# Tuning a minibinder against a Pseudonocardia peptidase A4 family protein

The target was a peptidase A4 family protein from an unclassified Pseudonocardia. The site lay mostly on its beta strands, which can offer a binder both side-chain contacts and backbone hydrogen bonds.

Target sequence: MVLAVVAVVFTPVPAHAEGARQDGPAGPPFSVDGGNWSGYVVTGSGFRSVSARWTVPDVACTAGATPFAPWVGIDGYGSSTVQQTGVATTCVGGEPVHRAWFEIAPAPAVYHSMTVRTGDEIAAEVVRSGDAYTMTIRNLTRGDSRSVVRTHAGANVSAEVVLEAQQGAFPRFGSVRFTGATVDGESMGARSATAIDATDGKGFMTATGRMSGDAFTIRQLRG

Starting 89-residue minibinder: MADDAPLVMTKEQLDAILEQAGLKDKPNVAKRLTLRNPETGRTFDAAVETEEVDGKVEPAFMSFDAAPPDVNGAPLEVVAEEDAPLEFR

Predicted starting complex, target first:
Amino acid sequence: MVLAVVAVVFTPVPAHAEGARQDGPAGPPFSVDGGNWSGYVVTGSGFRSVSARWTVPDVACTAGATPFAPWVGIDGYGSSTVQQTGVATTCVGGEPVHRAWFEIAPAPAVYHSMTVRTGDEIAAEVVRSGDAYTMTIRNLTRGDSRSVVRTHAGANVSAEVVLEAQQGAFPRFGSVRFTGATVDGESMGARSATAIDATDGKGFMTATGRMSGDAFTIRQLRG
Amino acid sequence: MADDAPLVMTKEQLDAILEQAGLKDKPNVAKRLTLRNPETGRTFDAAVETEEVDGKVEPAFMSFDAAPPDVNGAPLEVVAEEDAPLEFR
Repeated sequence: MVLAVVAVVFTPVPAHAEGARQDGPAGPPFSVDGGNWSGYVVTGSGFRSVSARWTVPDVACTAGATPFAPWVGIDGYGSSTVQQTGVATTCVGGEPVHRAWFEIAPAPAVYHSMTVRTGDEIAAEVVRSGDAYTMTIRNLTRGDSRSVVRTHAGANVSAEVVLEAQQGAFPRFGSVRFTGATVDGESMGARSATAIDATDGKGFMTATGRMSGDAFTIRQLRG
Repeated sequence: MADDAPLVMTKEQLDAILEQAGLKDKPNVAKRLTLRNPETGRTFDAAVETEEVDGKVEPAFMSFDAAPPDVNGAPLEVVAEEDAPLEFR
């Protein structure tokens, strides 16, 4: 009875018990602060493509849930614009609404009329030819695709596969697994990609798992 | 078989489409287009919208076809066009 109290109280017993009990992802200990982004980034110059696939997560729309988005992009990690495409989830009337979009941030997002539902398989990519960026998003479950080409003088200094806390917090999403995470035709793991996790001033909100080949999982820590 | 290959367009291809659609100097206009690759005879539906950025017309091109068009380097022709409402923002 009283014995259990002594073992738990001071060392990070909740965190120790959690760490000791699982084959869990490496998470925050090897990640760096990603601001409002969680996932993997490769930095360098001259990037031409980034791609990944994921399943649209089942989001619990509790009171105060804020929007979030899995996406792929070139730029934005150390530069002022981000050529990106992905799926944003917003809670409307207590239900998740998923919308595919493209964006060259900070210009406004443009949403496709594509149907996206929980559990759909998504493939996304950004491909550059000179200063023309082709942002493609496919719903593999429904056989639907949108490709958008825009011209833009991008820096081409990062390529990333991420979840974004679009208002600085995550709704309850559980986890997202990315597969086929590829930069310039190679797995991100072969490119020495950096794991990042979003923070909110109280610490990391997610744990980005170690990349295995071209796949990794982001798990929610708080929400 | 490159049916899963992504659409990859160049600025030159996009500029040629704008010229054919009469949009090179017309910001904030949208058209739905039928494009044809004259080398293969294949057609597909697309849209183009224009906006003004720093005094220049900047286009966005969107393909609605789930199958990849054969566009890499192709001299695409506008074979039909229709005015459309603006949808890109």

All structures and shifts in binding described here were computed, not measured. Each trial modified the parent sequence, meaning the best design up to that point.

Initially, binder L7 rested against target T134 and S147, V8 against V127, M9 against V149, K11 against T151 and F88 against V110. Binder E51 formed a salt bridge with target R150. Residues numbered above 89 always belong to the target.

## The binder's third strand and the loop after it

Trial 1 combined F61L with D65N and was predicted to bind better, so both changes entered the parent sequence. In the third strand, F61 had only grazed target V148 and V149, whereas leucine lay against V149 and hydrogen-bonded to it backbone to backbone. In the following loop, N65 turned a faint contact with target S145 into another backbone bond, although binder L7 lost contact with S147. Better strand pairing was a plausible cause, but neither change was tested alone.

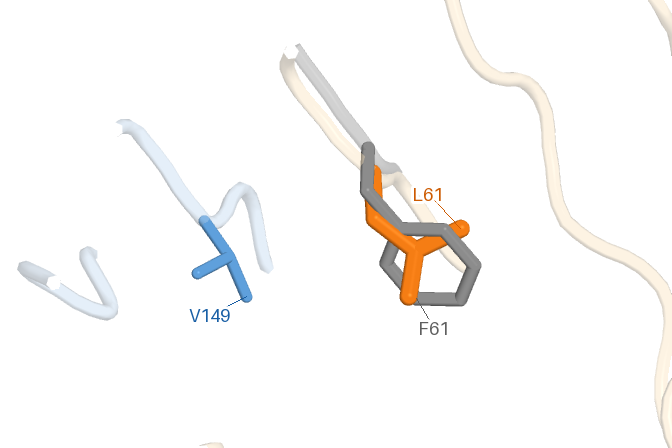
F61L beside target V149, with the old side chain in gray, the new one in orange and the target in blue. Only one of the repeated predictions is pictured each time, with dashes for its possible hydrogen bonds; only those that persist from model to model count as bonds in the text.

Trial 2, M62T with A66K, was predicted to bind worse and was dropped. Threonine gave up methionine's contacts with target R146 and V148 and took over L61's backbone bond to V149, while N65 lost its backbone pairing with S145. Loop residue 66 bonded to S145 either way. The small, polar threonine may have covered this patch poorly.

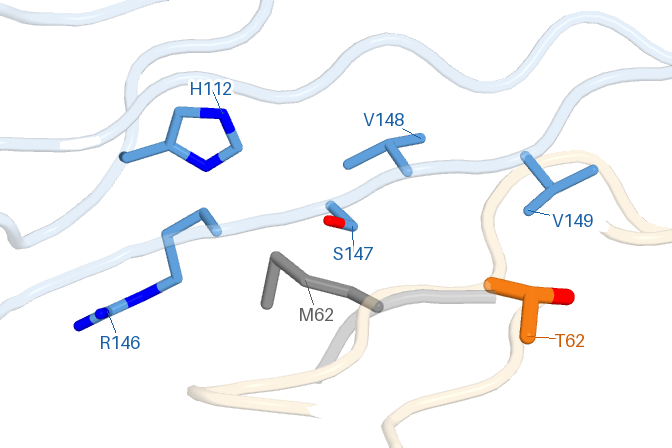
M62T with target H112 and R146 through V149.

With L61Y and R89I, trial 3 was also predicted to bind worse than the parent sequence. Tyrosine reached target F102 and V148, but the V149 backbone bond passed to M62, which lost its contacts with R146 and V148. Loop position 89 had no lasting contact before or after, suggesting that the bulky ring had rearranged the strand.

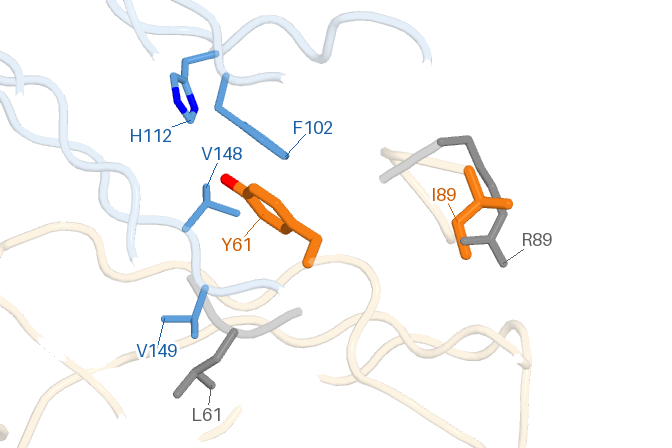
L61Y and R89I with target F102, H112, V148 and V149, the old binder overlaid on the new pose.

Trial 4 introduced L14M, A60W and M62Y, and predicted binding became far worse. In the first helix, M14 settled against target V149. W60 extended alanine's R150 contact to F102, V110 and V148, and Y62 added hydrogen bonds to H112 and R146. However, N65 lost its backbone bond to S145. Perhaps the large rings gained their contacts at the expense of strand pairing. None of the changes was kept.

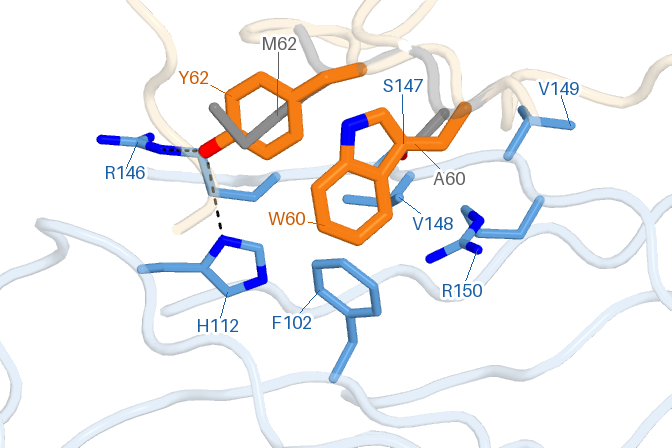
M62Y and A60W among target F102, H112 and R146 through R150.

## The second strand and the outlying loops

E51F alone, in trial 5, was predicted to bind about as well as the parent sequence and was not adopted. This second-strand position traded its salt bridge with target R150 for a glancing contact, so the charge pair apparently contributed little.

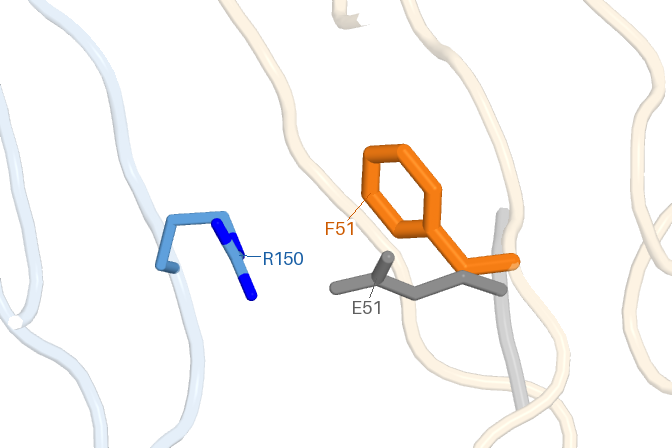
E51F next to target R150.

Trial 6 joined E51F to P6S and F88L, was predicted to bind better, and became the parent sequence. In the N-terminal loop, proline's contact with target V127 gave way to a serine hydrogen bond with E125. Binder M1 met target R53, L7's backbone bonded to S147, and V8 reached T134. F51 now leaned on R150, while loop residue 88, previously brushing V110, brushed F102 too. Since E51F alone had been neutral, the gain probably involved one or both loop changes.

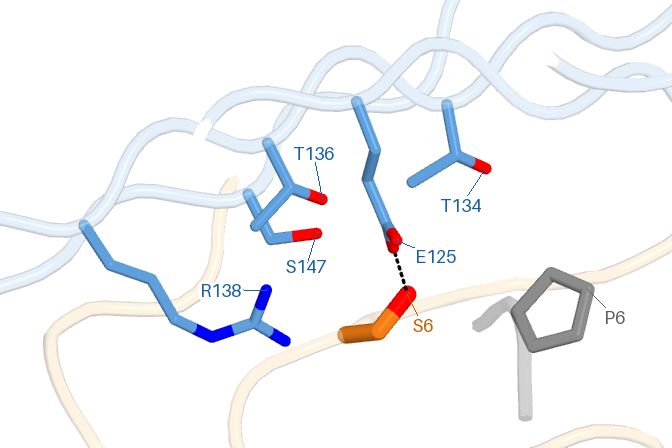
P6S with target E125, T134, T136, R138 and S147, the old binder overlaid on the new pose.

A47L and P69A followed in trial 7, giving a design predicted to bind better, and both were carried forward. Neither position, in the second strand and a loop respectively, held on to the target before or after. Elsewhere, a backbone bond to target T134 moved from L7 to M9, and the recent L7 bond to S147 and V8 contact with T134 disappeared. These contacts did not clearly explain the gain.

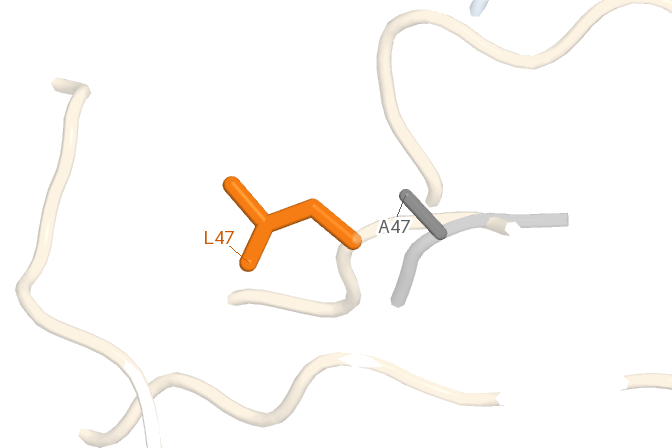
A47L, with no target residue near enough to be drawn.

## The middle of the paired strands

Trial 8 made L61A and left predicted binding essentially unchanged, so leucine stayed. Alanine touched target R150, and the V149 backbone bond moved to M62. Binder A60 gained backbone pairing with T151 as S63 lost its pairing with S147. The gains may have offset the losses, and shifting the V149 bond was evidently not always costly.

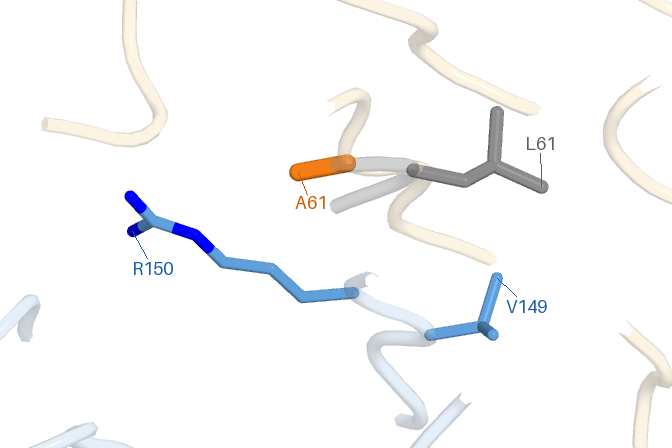
L61A beside target V149 and R150.

In trial 9, M62I was predicted to bind better and joined the parent sequence. Methionine had been lying against target F102 and V148, while isoleucine sat against R146 and V148. As the only change, it earned the credit. Isoleucine is beta-branched, which suits a strand, and it has more hydrocarbon than the similarly branched threonine. That probably helped it cover the valine and the nonpolar stem of the arginine.

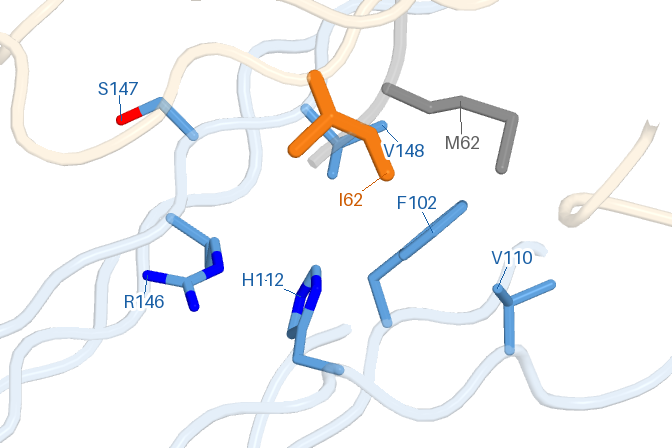
M62I amid target F102, V110, H112 and R146 through V148.

## The N-terminal segment, the third strand and their flanks

Trial 10 tested L7Q, which was predicted to bind far worse and was discarded. The loop leucine had rested on target S147, but the glutamine variant could not be placed reliably. Losing a hydrophobic side chain may have loosened the loop, though there were no trustworthy new contacts to check.

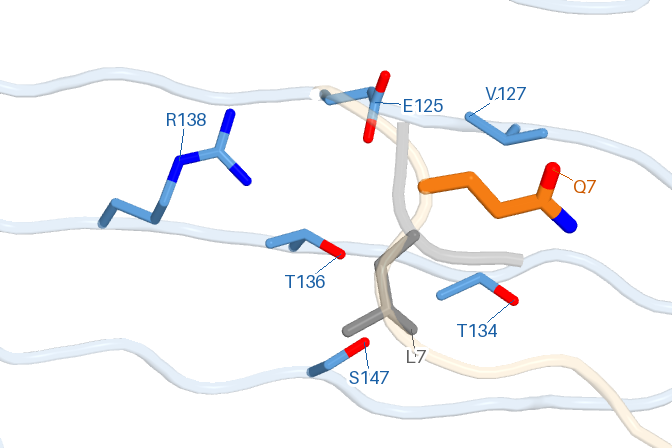
L7Q with target E125, V127, T134, T136, R138 and S147.

For K11P with N65A, trial 11, the prediction was far worse binding, and neither was kept. K11 had touched target T151, and N65 had hydrogen-bonded to D144 and S145. The variant's position on the target was uncertain. Proline can disrupt a helix and alanine cannot make side-chain hydrogen bonds, so either could have been responsible.

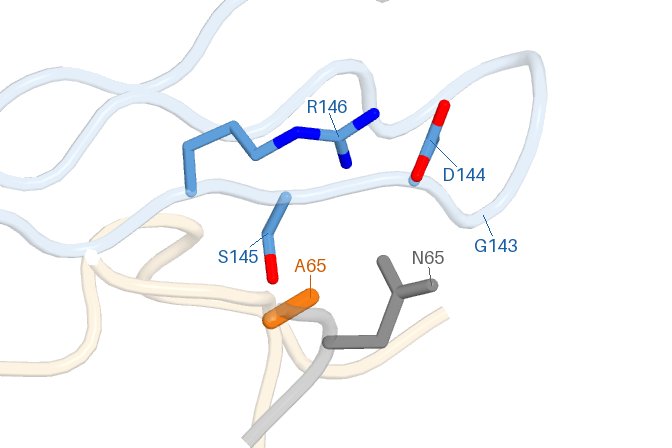
N65A near target G143 through R146, the variant overlaid on the earlier design's pose.

Trial 12 paired L61I with L88V and was predicted to bind far worse, leaving the parent sequence in place. I61 abandoned target V149, including the backbone bond, for F102 and R150, while residue 88 moved from F102 to V110. Pairing with S147 slid from S63 to F64, and both I62 and F64 lost R146. The strand appeared to have slipped out of alignment.

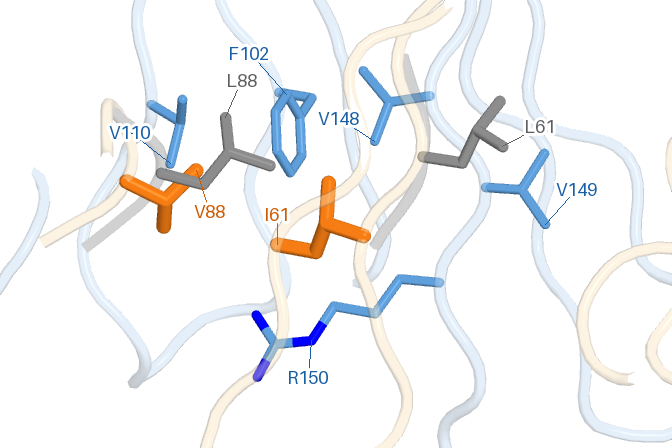
L61I and L88V with target F102, V110 and V148 through R150.

D4G and V8A, in trial 13, made no appreciable difference to predicted binding and were not retained. Position 4 had no stable contact in either form. Alanine only skimmed target V127 and T134, where valine had sat firmly on V127, suggesting that this loop contact was dispensable.

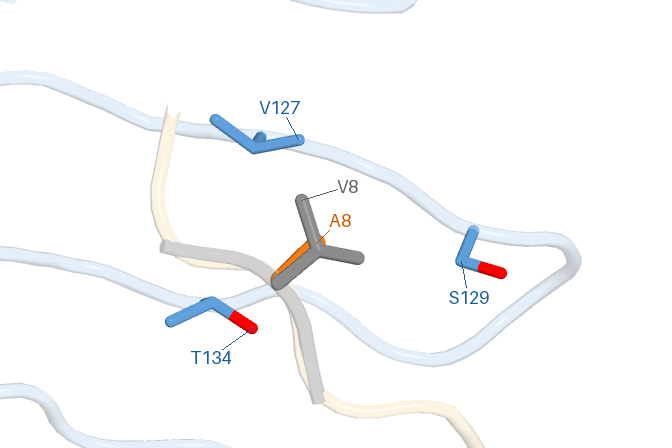
V8A near target V127, S129 and T134.

Trial 14, carrying L61V and F64L, was predicted to bind far worse and was set aside. Valine preserved the backbone bond to target V149 but no longer nestled against it, and L64 touched R146 as phenylalanine had. So small a difference in contacts did not explain so large a drop, especially as alanine had been tolerated at 61.

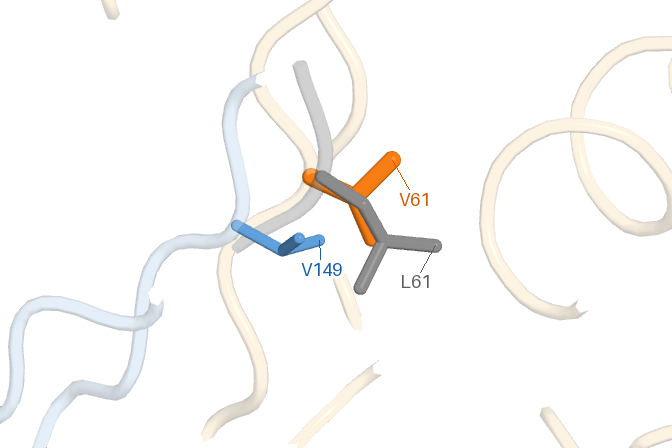
L61V beside target V149.

When trial 15 introduced I62L and L88M, predicted binding was far worse than for the parent sequence. L62 kept target V148 but exchanged R146 for F102, which residue 88 released. The binder shifted, separating L7 from S147, K11 from T151 and L14 from V149. Side-chain shape at 62 may have mattered, but its effect could not be separated from L88M.

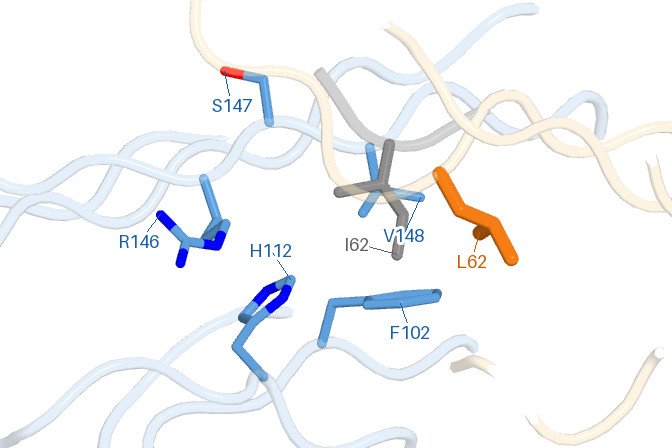
I62L with target F102, H112 and R146 through V148.

Trial 16 combined F64H with P68R, was predicted to bind far worse, and was not kept. F64 had lain against target R146, and loop residue P68 had lightly touched R138. No dependable arrangement emerged for the variant. A more polar ring at 64, or a positive charge near the target's arginines, might have been the cause.

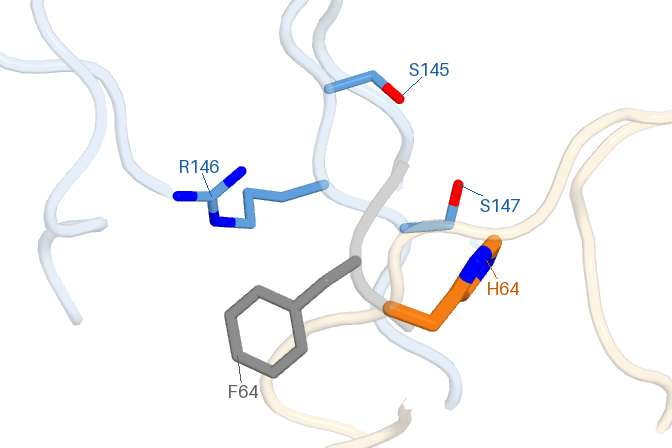
F64H near target S145, R146 and S147, the variant overlaid on the earlier design's pose.

## The interface as a whole

The best design came from trial 9 and was predicted to bind far better than the start, with a confidently modelled interface. It carried P6S, A47L, E51F, F61L, M62I, D65N, P69A and F88L.

Final sequence: MADDASLVMTKEQLDAILEQAGLKDKPNVAKRLTLRNPETGRTFDALVETFEVDGKVEPALISFNAAPADVNGAPLEVVAEEDAPLELR

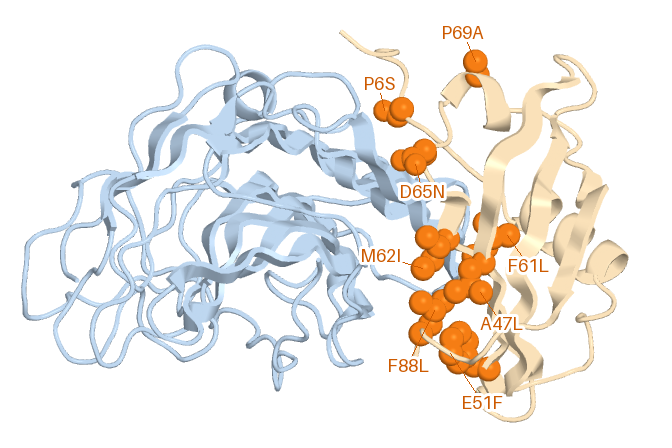
The final complex, with the target in pale blue, the binder in pale orange and side chains that differ from the start as orange spheres.

The predictions favored a binder strand paired with the target's, with the backbones of L61, S63 and N65 bonded to V149, S147 and S145. The clearest side-chain gain came from isoleucine at 62, over target R146 and V148. Around it, the favored design had leucine at 61 (alanine was tolerated), phenylalanine at 64 against R146, and a hydrogen-bonding asparagine at 65 beside D144. On the flanks, the predictions favored hydrophobic L7, with less direct support for a hydrogen-bond donor at 6 facing E125, an intact first helix and leucine at 88 against F102.

The predictions argued most directly against polar glutamine at 7. From combined changes only, they also disfavored large aromatics at 60 through 62, beta-branching at 61, threonine or leucine at 62, proline at 11, and replacing F64 or N65.